Engineer: The target is a thioredoxin family protein from Bacteroidota, with the sequence: MVAASSSLVLVDFGSRYCGACKKLIPVLDSLKANSAFTPKVISIEVYDNTNLAKELKVNVLPTLVLYKDGKEVWKKQGFSSTAQVIAQTELAKNGLAANNK

The starting nanobody is: QVQLQESGGGLVQAGGSLRLSCAASGRTVSDLSIGWFRQAPGKEREFVATVQAYSDYIVYADFVKGRFTLSRDNAKNMVYLQMNSLKPEDTAVYYCGAAELFVLDFKEEYYDYWGQGTQVTVSS

The two are predicted to dock like this:
């Protein structure tokens, strides 16, 4: 993956075995279809990436993490609405710290 | 609000069997990760087995694989732990715990609701 200056990446940590993770699929699809939503969306199957999930302290699923320039700026365990993700993305664009970890 | 009630504990000889039951109310058991933990006197609660929320995915602690079987009955809103080939080391209070999320790290802090426990005593 090529990192860009001031890049935003939304990482979806989930699993094919995780039923609640499937409830996020429509949320992520809506974000991807929104032309105003600029973060790159990456979905990670944790059972194919166990070392990464452990290193990043992903202990429950689903977990969304927003990275700005490779650094975590927001982390949410459980369901997130489209509106919540958009709001946190706008805070990150403006250099404000995310508080919901 | 989720409430859990364990039953099925008792005194059994080594090599014997018990079936523990966890009755849930307030939520459907398939919507929760429901697991069993046990606590011997003077020790922390240790993970035994769990079935994950919204799935049939089951995880067993290494020490209990092959002897214990976890199952879920959605119609009765129950989770069962069938314990076979019991050893004196299995003596403990067994607790049913529930979490709202799919759990990757099986520590008691990730389970939000707990029953009062049921005593299992295995004599030699």
């Amino acid at each position: 993956m090529v990192a860009a200056s001031s890049s935003l990446v939304l990482v979806d940590f989930g699993s094919r075995y995780c039923g609640a993770c499937k409830k996020l699929i429509p949320v992520l699809d809506s974000l991807k279809a929104n032309s105003a939503f600029t973060p790159k969306v990456i979905s990670i199957e944790v059972y194919d990436n166990t070392n990464l999930a452990k290193e990043l302290k992903v202990n429950v699923l689903p977990t969304l993490v927003l990275y700005k320039d490779g650094k975590e700026v927001w982390k949410k365990q459980g369901f997130s609405s489209t509106a919540q993700v958009i709001a946190q993305t706008e805070l990150a664009k403006n250099g404000l710290a995310a508080n919901n970890k | 609000q989720v409430q859990l009630q364990e039953s099925g504990g008792g005194l059994v000889q080594a090599g014997g069997s018990l079936r523990l039951s966890c009755a849930a109310s307030g939520r459907t058991v398939s919507d929760l990760s429901i697991g069993w933990f046990r606590q011997a006197p003077g020790k922390e609660r240790e993970f035994v087995a769990t079935v994950q929320a919204y799935s049939d995915y089951i995880v067993y602690a290494d020490f209990v694989k092959g002897r214990f079987t976890l199952s879920r009955d959605n119609a009765k809103n129950m989770v069962y732990l069938q314990m076979n080939s019991l050893k004196p080391e299995d003596t403990a209070v067994y607790y049913c715990g529930a979490a709202e999320l799919f759990v990757l790290d099986f520590k008691e802090e990730y389970y939000d609701y707990w029953g009062q426990g049921t005593q299992v005593t295995v004599s030699s």

Analyst: All structures and binding effects here are predictions from computer-generated interfaces, not measurements.

Engineer: Numbering sequentially along each chain, what does Y54K/Y57D in the binder's CDR2 do?

Analyst: The modelled interface deteriorates sharply. In the starting design, Y54 rests against target G19 and A20, and Y57 against target Y17 and Y47. The variant has no reliable pose. Trading two aromatic rings for charges plausibly costs packing, but their effects can't be separated. The starting design remains the template, the best so far and the basis for the next round.

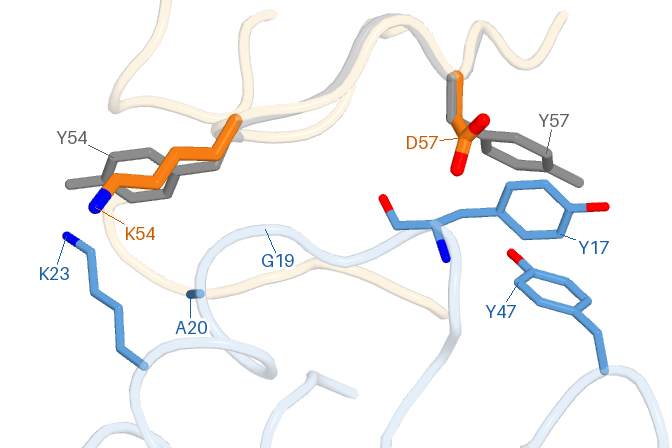
Y54K/Y57D is overlaid on the earlier pose, with old side chains gray, new ones orange, and target Y17, G19, A20, K23 and Y47 blue. These views use one predicted model apiece and draw its polar contacts as dashes; the text counts only contacts that most of the models share.

Engineer: What about S55I, in the same loop?

Analyst: It is strongly disfavored by the calculation. S55 only grazes target Y17, yet with isoleucine the binder can't be placed with confidence. There may be too little room for a branched, nonpolar side chain.

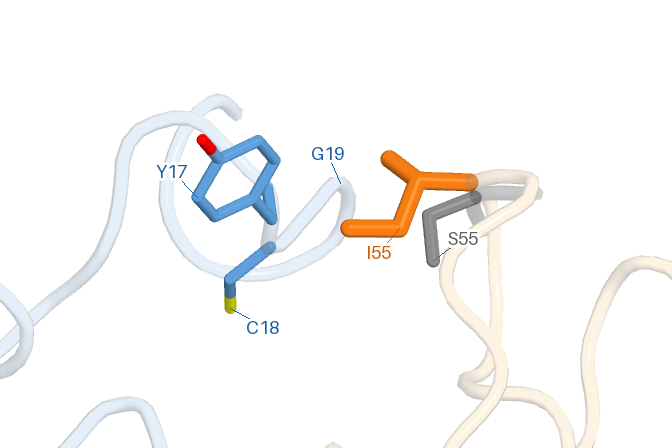
S55I is overlaid on the earlier pose beside target Y17, C18 and G19.

Engineer: And Y57I alone?

Analyst: That variant is predicted to bind more weakly. Its pose is uncertain, but isoleucine probably can't reproduce the broad ring surface that Y57 offers target Y17 and Y47. Being hydrophobic doesn't seem to be enough.

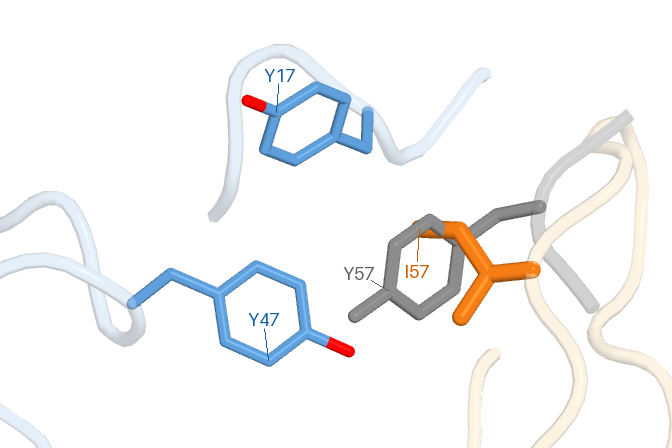
Y57I is shown with target Y17 and Y47.

Engineer: How does V103L in CDR3 fare?

Analyst: The modelled interface improves, and V103L joins the template. Valine brushes target N59 and V60, while leucine keeps those light contacts and also just reaches target Y47. The extra length may fill the edge of the site better, though such faint contacts are only a partial explanation.

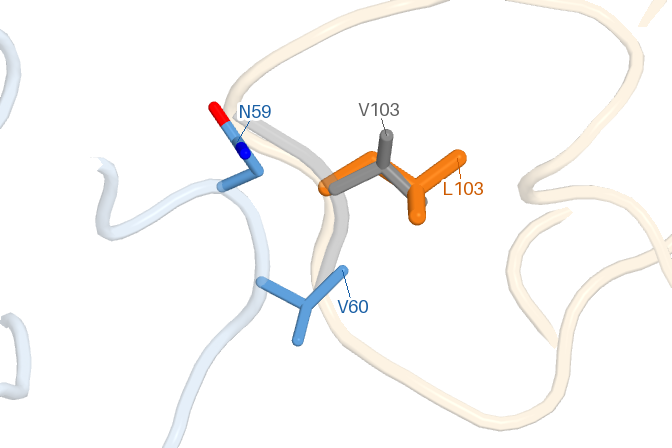
V103L is shown with target N59 and V60.

Engineer: What happens with I34V/L101H, in CDR1 and CDR3?

Analyst: Predicted binding is about the same, so neither substitution is kept. Binder position 34 makes no lasting target contact with either side chain. L101 lies against target V60, Q77 and G78, whereas histidine retains only V60. That suggests the other contacts are dispensable, unless I34V compensates.

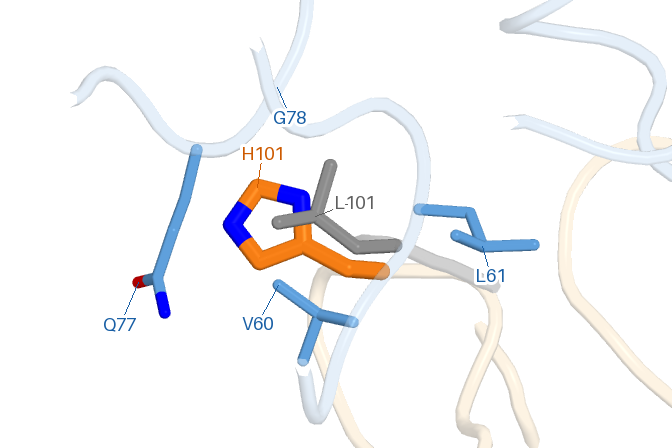
L101H appears beside target V60, L61, Q77 and G78.

Engineer: And A53H/L101I?

Analyst: The calculation heavily disfavors the pair. Binder A53, in CDR2, lightly touches target G19, and the variant has no dependable pose. Histidine could crowd that spot, or isoleucine's branch near the backbone could fit poorly against target V60. This round doesn't distinguish the two.

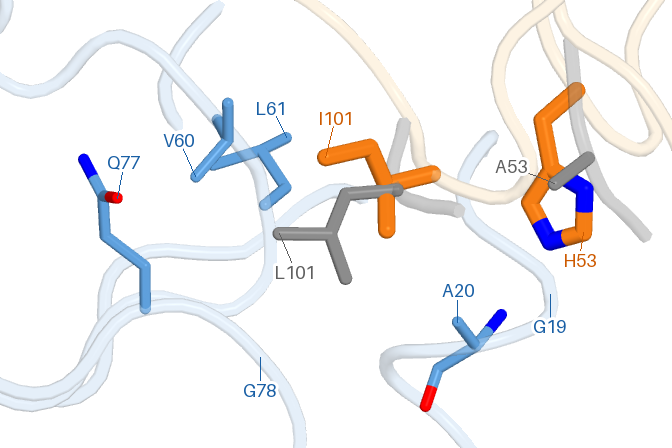
A53H/L101I is shown with target G19, A20, V60, Q77 and G78.

Engineer: What does Y54H/F102T do?

Analyst: It is predicted to bind much more weakly. In the current template, Y54 packs against target G19, A20 and K23 and hydrogen-bonds to that lysine. F102, in CDR3, nestles among target Y17, C18, Y47 and L61, with a backbone hydrogen bond to L61. The new contacts are uncertain. Small, polar threonine seems a poor filler for that largely hydrophobic site, but Y54H may contribute too.

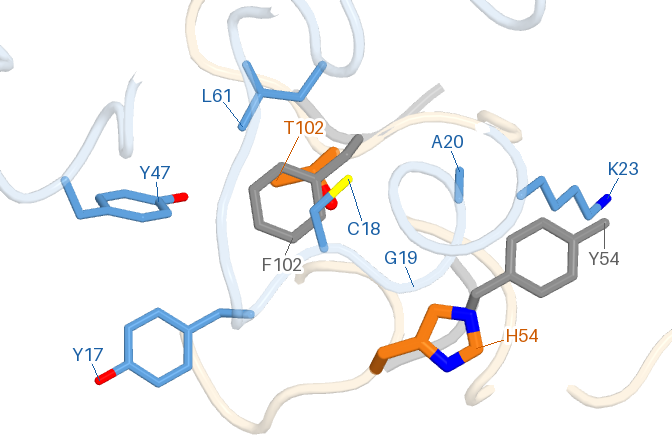
Y54H/F102T is shown with target Y17, C18, G19, A20, K23, Y47 and L61.

Engineer: How about S55Y/Y110G?

Analyst: The modelled interface deteriorates severely, with no trustworthy pose. In this template S55 hydrogen-bonds to the backbone of target Y17, while Y110 in CDR3 packs against and hydrogen-bonds to target N59. Bulk at 55 would fit the S55I result, although glycine also removes a side chain and may loosen CDR3.

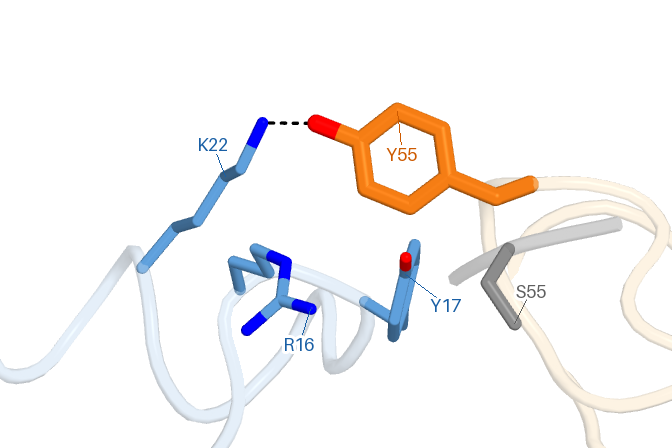
S55Y appears beside target R16, Y17 and K22.

Engineer: What does L101H do by itself?

Analyst: Predicted binding is essentially unchanged, and the template keeps leucine. Histidine again holds on to target V60 and gives up Q77 and G78. So that tolerance doesn't depend on I34V.

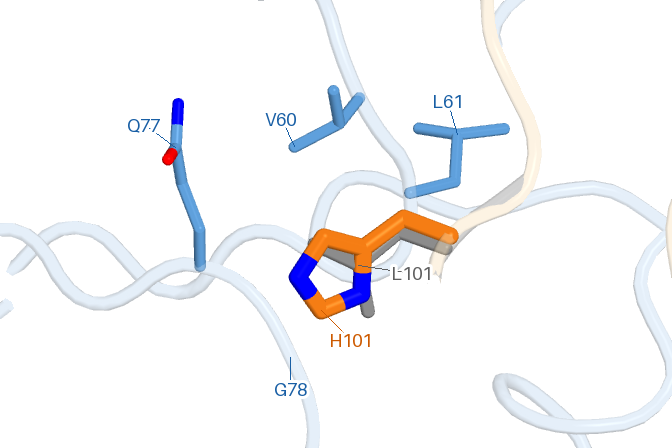
L101H is shown with target V60, L61, Q77 and G78.

Engineer: And S55W/L104Y?

Analyst: This pair is strongly disfavored by the calculation. L104, in CDR3, sits among target V46, Y47, V58, N59 and L61, and its backbone hydrogen-bonds to that of N59. Tyrosine may be too large there, and tryptophan may disrupt the approach of binder position 55 to target Y17. With no reliable pose, either remains possible.

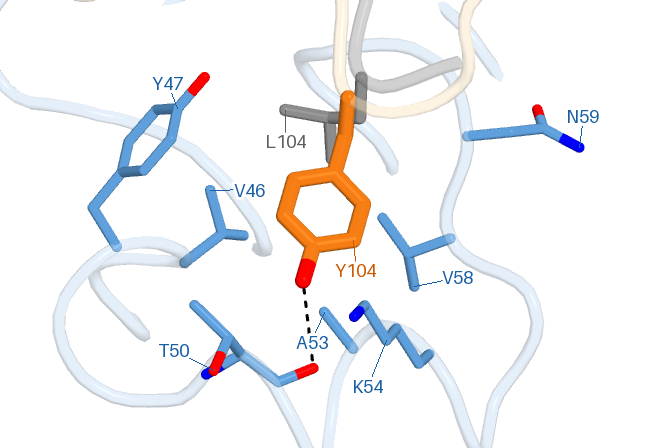
L104Y is shown with target residues including V46, Y47, V58 and N59.

Engineer: What if two neighbors trade side chains, as in F102L/L103F?

Analyst: Much weaker binding is predicted, and no convincing pose emerges. The swap takes the ring from a position surrounded by target Y17, C18, Y47 and L61 to one that only skims the target. Since composition is unchanged, the placement of hydrophobic bulk appears to matter.

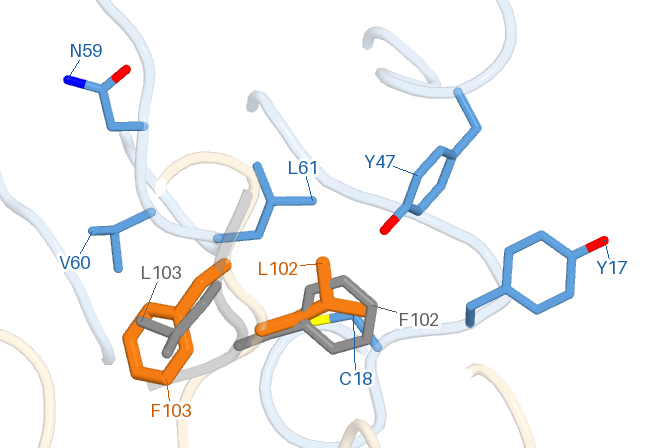
F102L/L103F appears with target Y17, C18, Y47, N59, V60 and L61.

Engineer: What comes of Y54E/Y111F?

Analyst: The modelled interface improves greatly, and both substitutions enter the template. Where tyrosine hydrogen-bonds to target K23, glutamate forms a salt bridge with it. E54 also packs against target G19, makes a backbone-to-backbone hydrogen bond with it, and hydrogen-bonds to the backbone of target A20. A carboxylate suits this helical patch, with its positive lysine and accessible backbone. Binder position 111, in CDR3, has no persistent target contact before or after, so Y54E is the likelier cause, though it isn't isolated here.

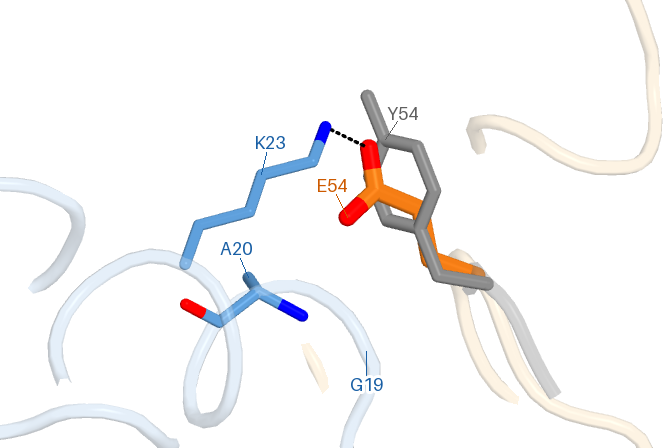
Y54E is shown with target G19, A20 and K23.

Engineer: Then what does E54I do?

Analyst: The binder is predicted to bind more weakly, so E54 stays. Isoleucine preserves the packing and backbone bond with target G19 but loses the K23 salt bridge and the A20 hydrogen bond. Binder S55 also loses its bond to target Y17. This supports a role for glutamate's polar contacts, perhaps including steadying the loop.

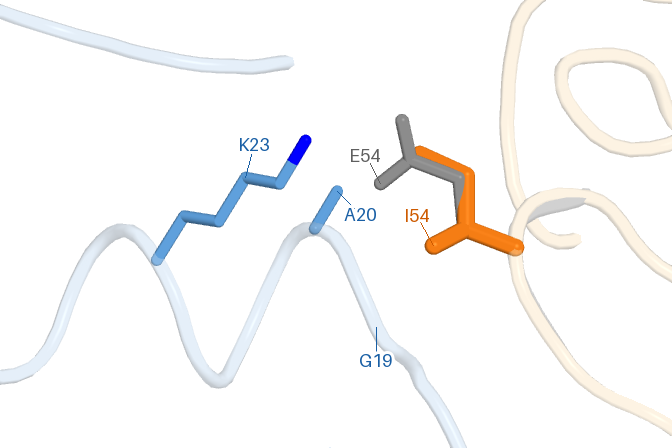
E54I is shown with target G19, A20 and K23.

Engineer: How does Y57S/L101V fare?

Analyst: The modelled interface deteriorates a great deal. Serine loses Y57's packing against target Y17 and Y47. Valine keeps target V60 but not Q77 or G78, and binder Y110 gains contact with V60. Because L101H sheds the same contacts harmlessly, the missing ring at 57 is the stronger suspect, although valine's shape could also matter.

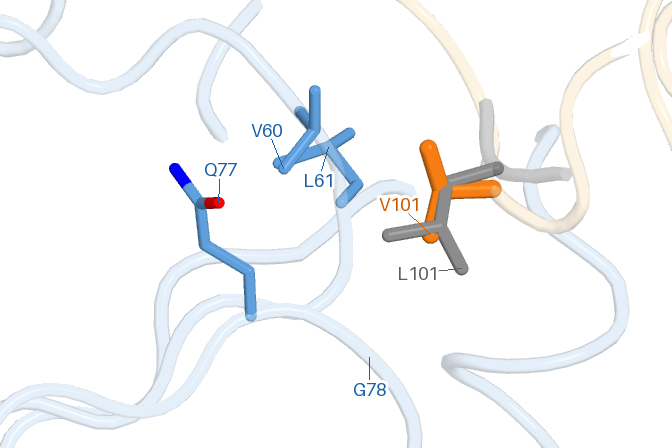
L101V appears beside target V60, L61, Q77 and G78.

Engineer: And L101Y/F102I?

Analyst: It is disfavored by a wide margin in the calculation, and its pose is unresolved. Isoleucine may not fill the space F102 occupies by target Y17 and Y47, and tyrosine may be too big beside target V60. Neither effect is isolated.

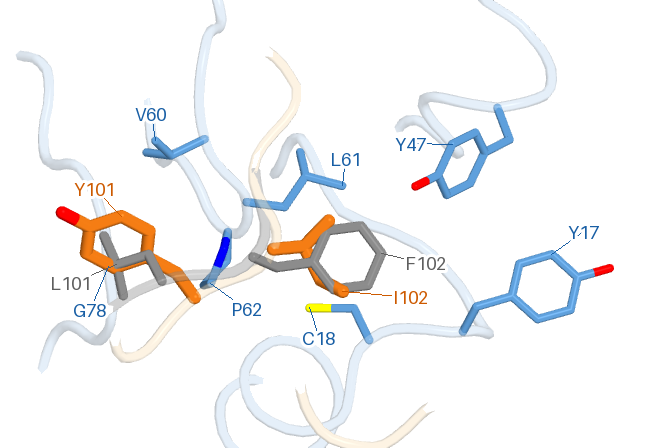
L101Y/F102I is shown with target Y17, C18, Y47, V60, L61 and G78.

Engineer: What about F102Y/L104G?

Analyst: Predicted binding is far weaker, again without a dependable pose. Tyrosine keeps the ring but brings a hydroxyl into the site by target C18 and L61. Glycine removes the side chain that meets target V46, Y47 and V58, and may loosen the backbone paired with N59. Either could account for the loss.

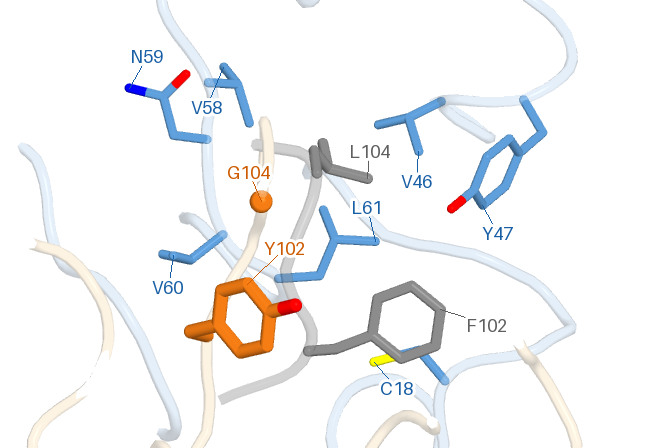
F102Y/L104G is overlaid on the earlier pose with target C18, V46, Y47, V58, N59 and L61.

Engineer: What does Y110D do?

Analyst: The calculation shows no real preference, and the template is unchanged. Aspartate loses tyrosine's packing and hydrogen bond with target N59, and binder D105 stops packing against N59 too. Those contacts apparently contribute little.

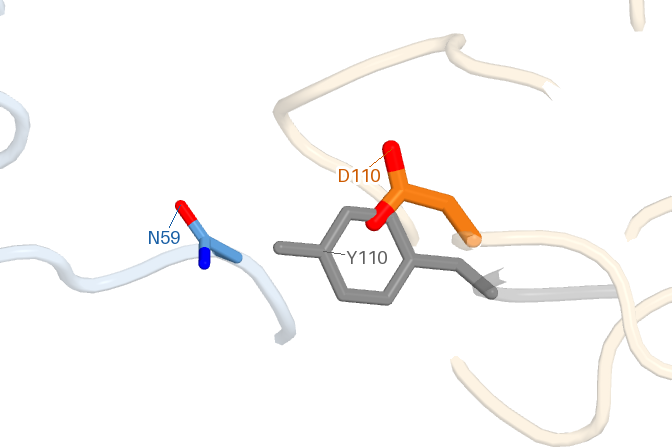
Y110D is shown with target N59.

Engineer: And Q52E/Y110E?

Analyst: Predicted binding stays roughly level, so neither is carried forward. Binder position 52, in CDR2, has no consistent target contact in either form. E110 merely brushes target N59 and V60, without tyrosine's hydrogen bond. Adding negative charge seems to offer little when it finds no partner.

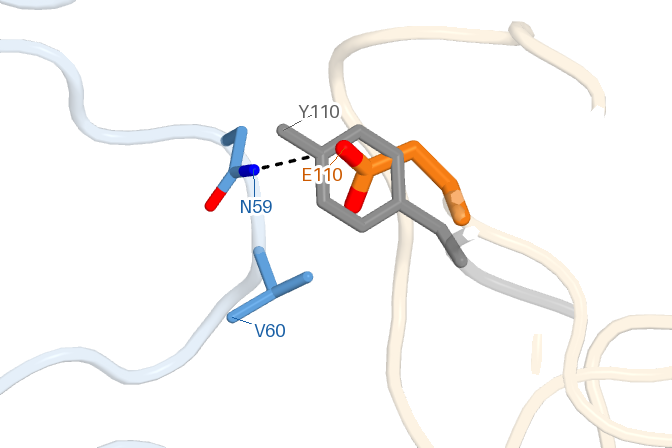
Y110E is shown with target N59 and V60.

Engineer: Which design is best overall?

Analyst: The one carrying Y54E/V103L/Y111F, which has a confidently modelled interface and is predicted to bind much more tightly than the start. Its sequence is: QVQLQESGGGLVQAGGSLRLSCAASGRTVSDLSIGWFRQAPGKEREFVATVQAESDYIVYADFVKGRFTLSRDNAKNMVYLQMNSLKPEDTAVYYCGAAELFLLDFKEEYFDYWGQGTQVTVSS

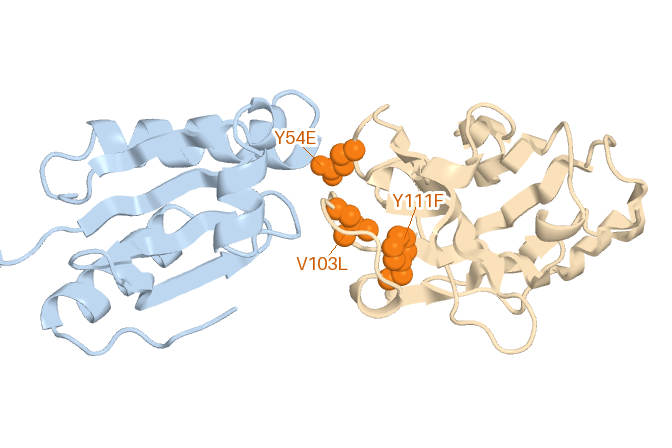
The whole final complex shows the target in pale blue and the binder in pale orange, with side chains that differ from the start as orange spheres.

Engineer: What does this target want from a binder?

Analyst: The predictions favor a hydrophobic CDR3 anchored by backbone hydrogen bonds to target L61 and N59. Binder F102 fills the site by target Y17, C18, Y47 and L61, and L104 the neighboring one by V46 and V58. Every variant replacing either is strongly disfavored, though each carries a second substitution. Leucine is preferred to valine at binder position 103, and leucine or histidine serves at 101, against target V60.

In CDR2, they favor glutamate at 54 for target K23 and the nearby backbone, a small polar serine at 55 by the Y17 backbone, and an aromatic tyrosine at 57 against target Y17 and Y47. Binder position 110 tolerates acidic side chains without benefit. The predictions argue against adding bulk at 55, removing the ring at 57, giving up the carboxylate at 54, or reshaping the side chains at 102 and 104.